# Mutating a minibinder against a Nostoc DnaB-like helicase domain

Our target was a DnaB-like helicase N-terminal domain-containing protein from Nostoc.

Target sequence: MIVIPYTYTEEPNFKPDNNRLPPCNTEAEELVLGGIFLDPNAIYQVKDRLRPEHFYIGAHKDIYQACLSVCKKGLPTGGPSGLLHVTSWLSDHDLLARIGGRNKLATLVDRTVSAVNIDSLAGLIIINANRREVIRTANELEYLAYDTQTEWTDICVAFENKTLKRKSAHREENGS

Starting binder: GISREAQKYFLRIAPEYLEIYGSDIDLEQLVEWFKEKAKEDGYTQFSDEEIREAAEFIKEFYS

Here is the predicted structure of the unmutated complex.
């Protein structure tokens, strides 16, 4: 089931898209999180490049943030004790109910067949996040181009800055 | 600790127990329910000790 939760984007979508879902792979998001909960070593495959803001589903973003925070404290994120630590973190931050409760976390574990090579799945999450940023940038530039009160030189500066930012993000993600 | 296979299985069936008996979990009742469900589902690899450890985990997880 694909859900488009616009509540987690802070920037408005300037371009209507009646029939196109944003690029995302919600199954990959679930499998990465389930793998982290299943295997204490799995988060180390991805923690250096996969960030909470790469997740499309807000609940998944919050769960992964919990995993990173638990990991930063030197605590396991996988196995029974890891699941308890992550659950406690979400509860302490008033997020547990919002992400779907303990049953959401149990479902993530149940749906996961294997924690092997979740790095490939993280790549799918990251590239789709990068595609969403390209769409957002394109919409912003389109809006600026129609704004006849914006000076041409300011549009040129904005165009350069926004496209240079995308270029830097691309190199960083692909080079890791 | 409990095996990866046990963690997955008992997490999968735990919501059914909670729906039937509620969230105030009696450990001994949960242990016996887990034994019966594992038997019904054809899982013979879980020792009584592992089932008890899984029940303890589930009780704490949903507490």
């Amino acid at each position: 089931m694909i859900v488009i939760p616009y509540t987690y984007t802070e920037e408005p979508n300037f371009k209507p898209d009646n029939n196109r879902l944003p690029p995302c792979n919600t199954e990959a998001e679930e499998l990465v999180l389930g793998g982290i909960f299943l295997d204490p070593n799995a988060i180390y495959q991805v923690k250096d490049r996969l960030r909470p803001e790469h997740f499309y589903i807000g609940a998944h973003k919050d769960i992964y943030q919990a995993c990173l925070s638990v990991c930063k404290k030197g605590l396991p994120t996988g196995g029974p004790s890891g699941l308890l630590h992550v659950t406690s973190w979400l509860s302490d931050h008033d997020l547990l109910a919002r992400i779907g409760g303990r049953n959401k976390l149990a479902t993530l574990v149940d749906r996961t067949v294997s924690a092997v090579n979740i790095d490939s799945l993280a790549g799918l999450i990251i590239i789709n996040a990068n595609r969403r940023e390209v769409i957002r940038t394109a919409n912003e530039l389109e809006y600026l181009a129609y704004d006849t009160q914006t000076e041409w030189t300011d549009i040129c500066v904005a165009f350069e800055n926004k496209t240079l930012k995308r270029k830097s993000a691309h190199r960083e993600e692909n080079g890791s | 600790g409990i095996s990866r296979e046990a963690q997955k299985y008992f997490l999968r069936i735990a919501p059914e127990y909670l729906e039937i008996y509620g969230s105030d979990i009696d450990l001994e009742q949960l242990v016996e329910w887990f034994k019966e469900k594992a038997k019904e589902d054809g899982y013979t690899q879980f020792s009584d000790e592992e089932i008890r450890e899984a029940a303890e985990f589930i009780k704490e997880f949903y507490s």

None of these binders was made or tested, so every structure and binding effect is a prediction.

## R12->L + F57->I

We began with the starting binder as our template, meaning the best design so far. Its R12, in helix 1, formed a salt bridge with target D110, while F57, in helix 3, rested against target P80 and L84. The binder bearing R12->L + F57->I was predicted to engage the target far less tightly than the template. It could not be placed reliably, and this variant alone could not tell us which mutation was responsible.

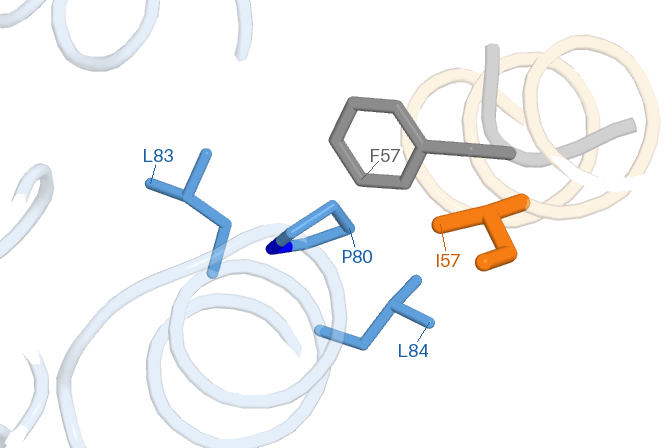
F57->I beside target P80, L83 and L84, with the old side chain gray, the new one orange and target residues blue. Here and below, any dashes link polar atoms that lie close in one sampled model; a bond that most other predictions lack is treated as absent in the text.

## E36->R

Binder E36, in helix 2, had no lasting contact with the target. The E36->R variant was about level with the template in predicted binding. Arginine found no partner either, so the charge reversal was probably too remote to matter.

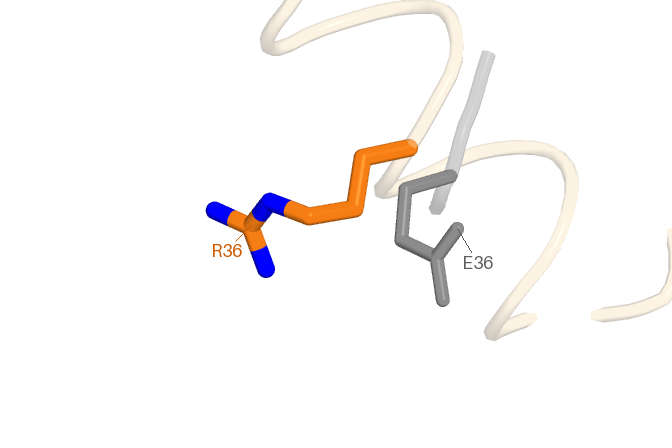
E36->R, with no target residue near enough to be drawn.

## F57->I

We returned to binder F57, lying against target P80 and L84. By itself, F57->I rendered the binder far less sticky in the prediction. Again no dependable pose emerged, so this mutation sufficed without R12->L. Isoleucine is hydrophobic too, but its smaller, branched shape probably could not replace the broad ring.

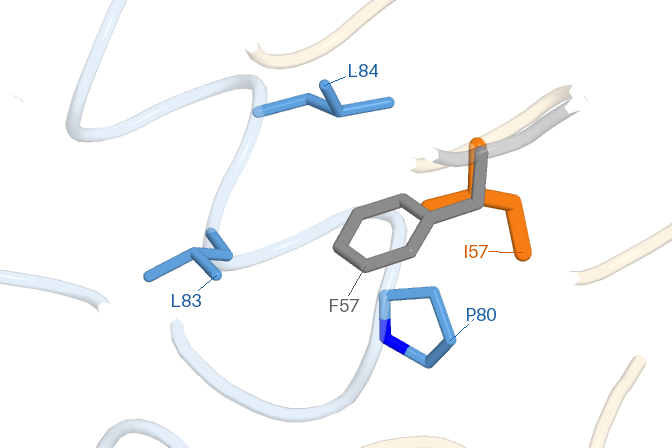
F57->I beside target P80, L83 and L84.

## R4->H

Binder R4, in helix 1, touched target L38 and formed a salt bridge with D39. The prediction suggested that R4->H might render the binder more potent, and it became the template.

Histidine touched both residues without the salt bridge. Elsewhere, binder Q7 gained a hydrogen bond to the target's F37 backbone, K8 reached target V109, and F57 reached target L83. A subtle reseating may have outweighed the lost charge pair.

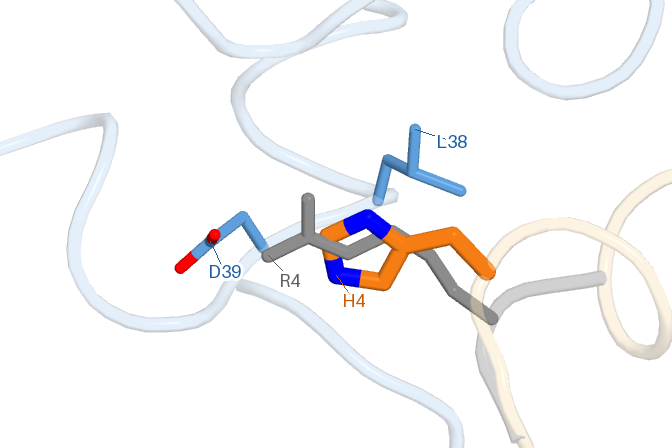
R4->H beside target L38 and D39.

## Q7->Y

Binder Q7, in helix 1, now touched target G79 and P80 and hydrogen-bonded to the F37 backbone. Comparing Q7->Y with the template, predicted binding gave a large advantage to the variant, and we carried it forward.

Tyrosine kept those contacts, added a hydrogen bond to the target's G79 backbone, and reached L38, L83 and V109, although binder F57 let go of L83. A ring with a polar tip seemed well suited to this hydrophobic patch edged by backbone groups.

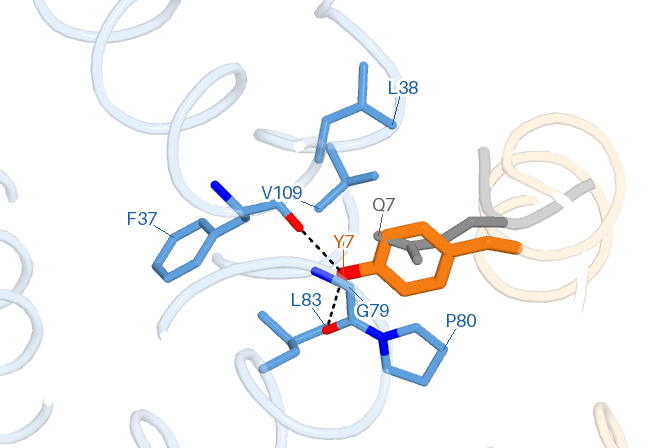
Q7->Y among target F37, L38, G79, P80, L83 and V109.

## F61->V

Binder F61, in helix 3, lay against target L83, L84, T87 and R102, and its backbone hydrogen-bonded to R102. Bearing F61->V, the binder was predicted to bind far less strongly.

Valine retained L84, R102 and the hydrogen bond but lost L83 and T87. Binder Y7 also lost target L83, while binder P15 picked up target N103. Valine was probably too short to fill the site.

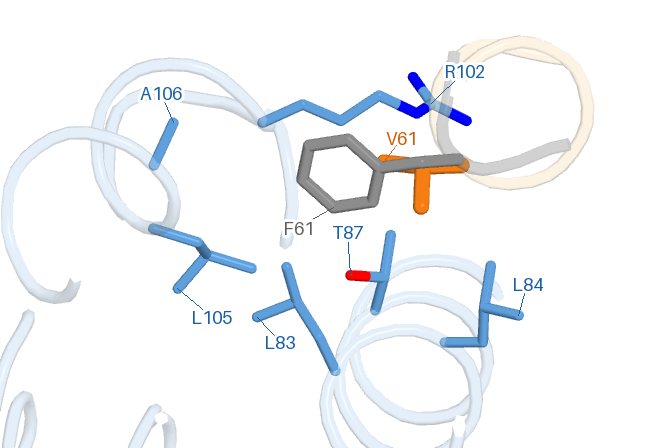
F61->V among target L83, L84, T87, R102, L105 and A106.

## F57->S

The template's F57 still covered target P80 and L84. The binder bearing F57->S was predicted to engage the target far less tightly, and its position was uncertain. Small, polar serine, like isoleucine, presumably could not supply the ring's broad nonpolar face.

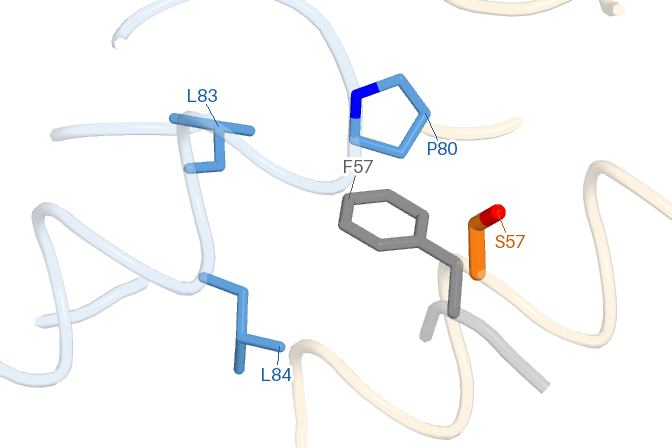
F57->S beside target P80, L83 and L84.

## H4->R + A6->G

By now, binder H4 touched target L38 and hydrogen-bonded to its backbone, while A6, also in helix 1, had no persistent target contact. The H4->R + A6->G variant was a stronger predicted binder and became the template.

Arginine traded the hydrogen bond for the salt bridge with target D39, and glycine made no steady contact. Why had histidine won earlier? Perhaps Y7 changed what suited position 4, or perhaps G6 contributed indirectly. With both mutations arriving together, neither could take the credit.

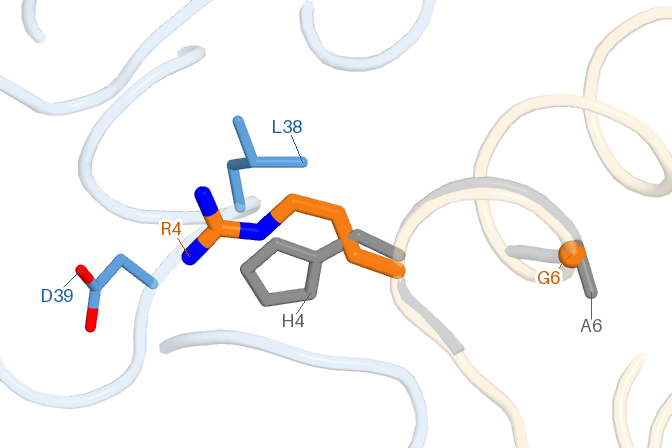
H4->R + A6->G, with target L38 and D39.

## R4->Y

Binder R4 was again touching target L38 and paired with D39. In the prediction, R4->Y rendered the binder less sticky than the template.

Tyrosine only grazed those residues, and binder K8 lost target V109 and D110. Since histidine had managed without a salt bridge, poor fit probably mattered here beyond the loss of charge.

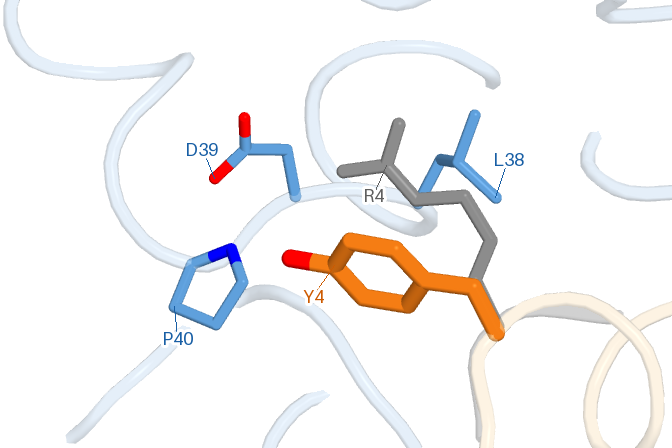
R4->Y beside target L38, D39 and P40.

## E60->Q + F61->A

In helix 3, binder E60 touched target L84, and F61 spanned target L83, L84, T87 and R102. The prediction suggested that E60->Q + F61->A might render the binder far less potent. No trustworthy pose was found. The valine result made the loss of bulk at 61 our likelier suspect, but the pair did not isolate it.

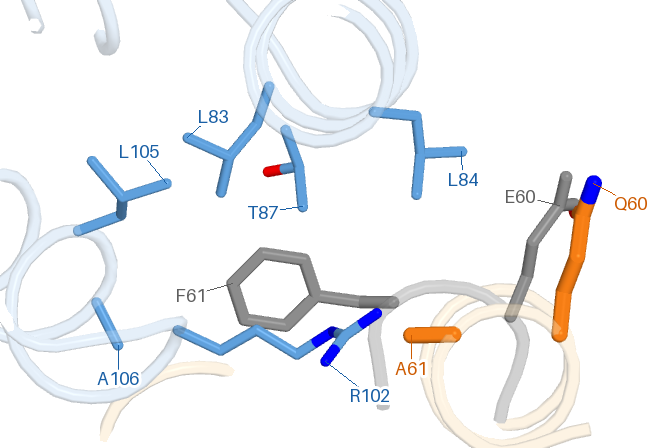
E60->Q + F61->A, overlaid on the earlier design's pose, with target L83, L84, T87, R102, L105 and A106.

## K8->R

Binder K8, in helix 1, touched target L38, V109 and D110 and hydrogen-bonded to the T112 backbone. Between K8->R and the template, predicted binding was roughly a tie, so lysine stayed.

Arginine kept L38 and the T112 bond, exchanging the other packing for a hydrogen bond to the target's D110 backbone. Those changes apparently balanced out.

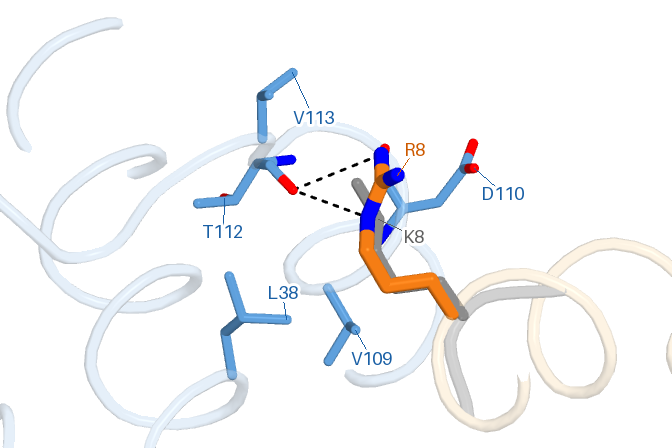
K8->R among target L38, V109, D110, T112 and V113.

## R12->D

Binder R12 still formed its salt bridge with target D110. Bearing R12->D, the binder was predicted to bind less strongly than the template. Aspartate put a negative charge close to D110, probably replacing attraction with repulsion.

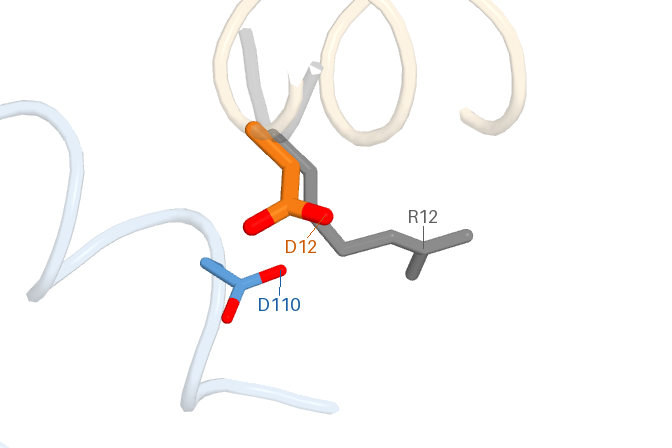
R12->D beside target D110.

## Y7->Q

Binder Y7 hydrogen-bonded to the backbone at target F37 and G79 and nestled against L38, G79, P80, L83 and V109. The binder bearing Y7->Q was predicted to engage the target far less tightly.

Glutamine touched only G79 and P80, without the hydrogen bonds, although binder R4 gained some packing against target D39. This reversal supported the importance of tyrosine, now with R4 and G6 present.

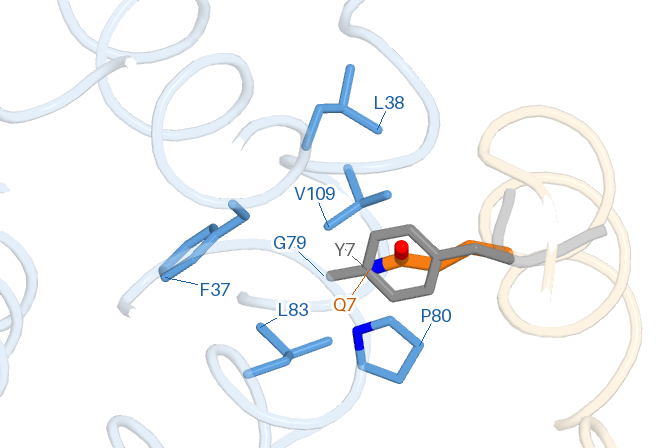
Y7->Q among target F37, L38, G79, P80, L83 and V109.

## F61->L

We came back to binder F61 and its contacts with target L83, L84, T87 and R102. The F61->L variant was little different from the template in predicted binding, and phenylalanine stayed.

Leucine lost the packing against R102 but kept the hydrogen bond, along with L83, L84 and T87. Binder P15 again reached target N103. Leucine held on to L83 and T87 where valine had not, suggesting that hydrophobic reach mattered more than aromaticity.

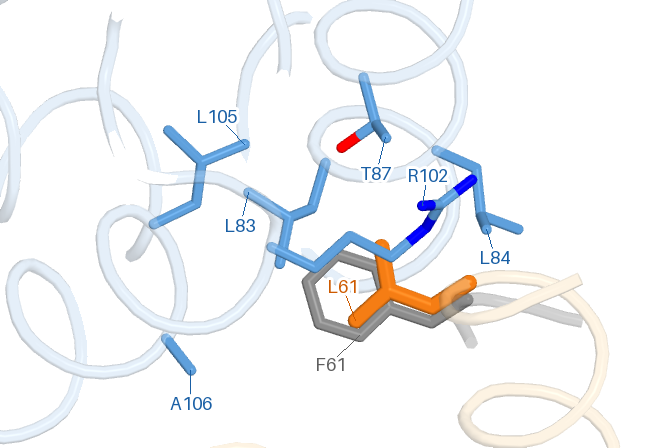
F61->L among target L83, L84, T87, R102, L105 and A106.

## L11->M

Binder L11, in helix 1, sat against target L83, A106 and V109. In the prediction, L11->M rendered the binder less sticky than the template.

Methionine lost V109, and the neighboring binder R12 lost its salt bridge with target D110. Leucine's branched shape may have seated this stretch of helix better than a flexible, unbranched chain.

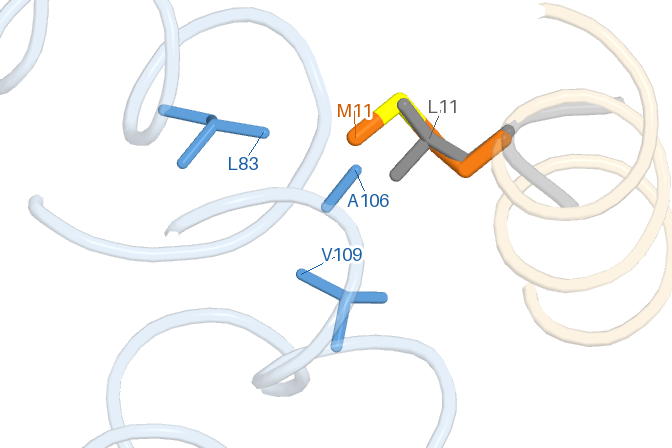
L11->M beside target L83, A106 and V109.

## E60->A

Binder E60 leaned on target L84. The prediction suggested that E60->A might leave the binder about equally potent, and the template stood. Alanine still touched L84, so the contact apparently did not need the acidic group.

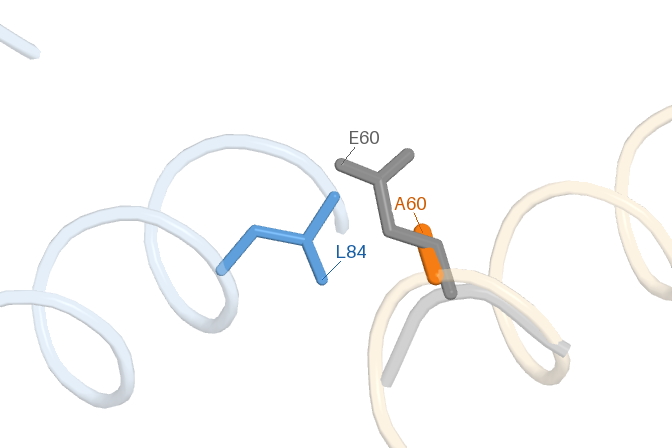
E60->A beside target L84.

## The final design and what the target wants

The best design came from the H4->R + A6->G variant. With position 4 restored, it differed from the start only by A6->G + Q7->Y. Its predicted binding was far better than the start's, and its interface was modelled with confidence.

Final binder: GISREGYKYFLRIAPEYLEIYGSDIDLEQLVEWFKEKAKEDGYTQFSDEEIREAAEFIKEFYS

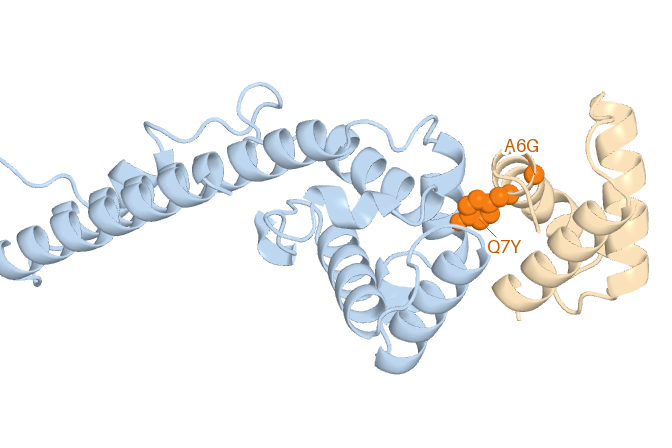
The final complex, with the target pale blue, the binder pale orange and side chains that differ from the start as orange spheres.

So what did this target want? The predictions favored binder helices 1 and 3 covering the hydrophobic surface around target P80, L83, L84 and V109. In helix 1, that meant tyrosine at 7, combining packing with hydrogen bonds to the target's backbone, and leucine at 11. In helix 3, it meant phenylalanine at 57 and a sizeable hydrophobic residue, phenylalanine or leucine, at 61.

Around that core, the predictions favored binder R12 opposite target D110 and accepted lysine or arginine at 8. Position 4, beside target L38 and D39, did well with histidine or arginine, depending on the accompanying mutations. Arginine at 36 and alanine at 60 made little difference, and the effect of G6 remained unresolved.

The binder changes to avoid, by these predictions, were isoleucine or serine at 57, a short side chain at 61 and glutamine at 7, followed by methionine at 11, tyrosine at 4 and a negative charge at 12.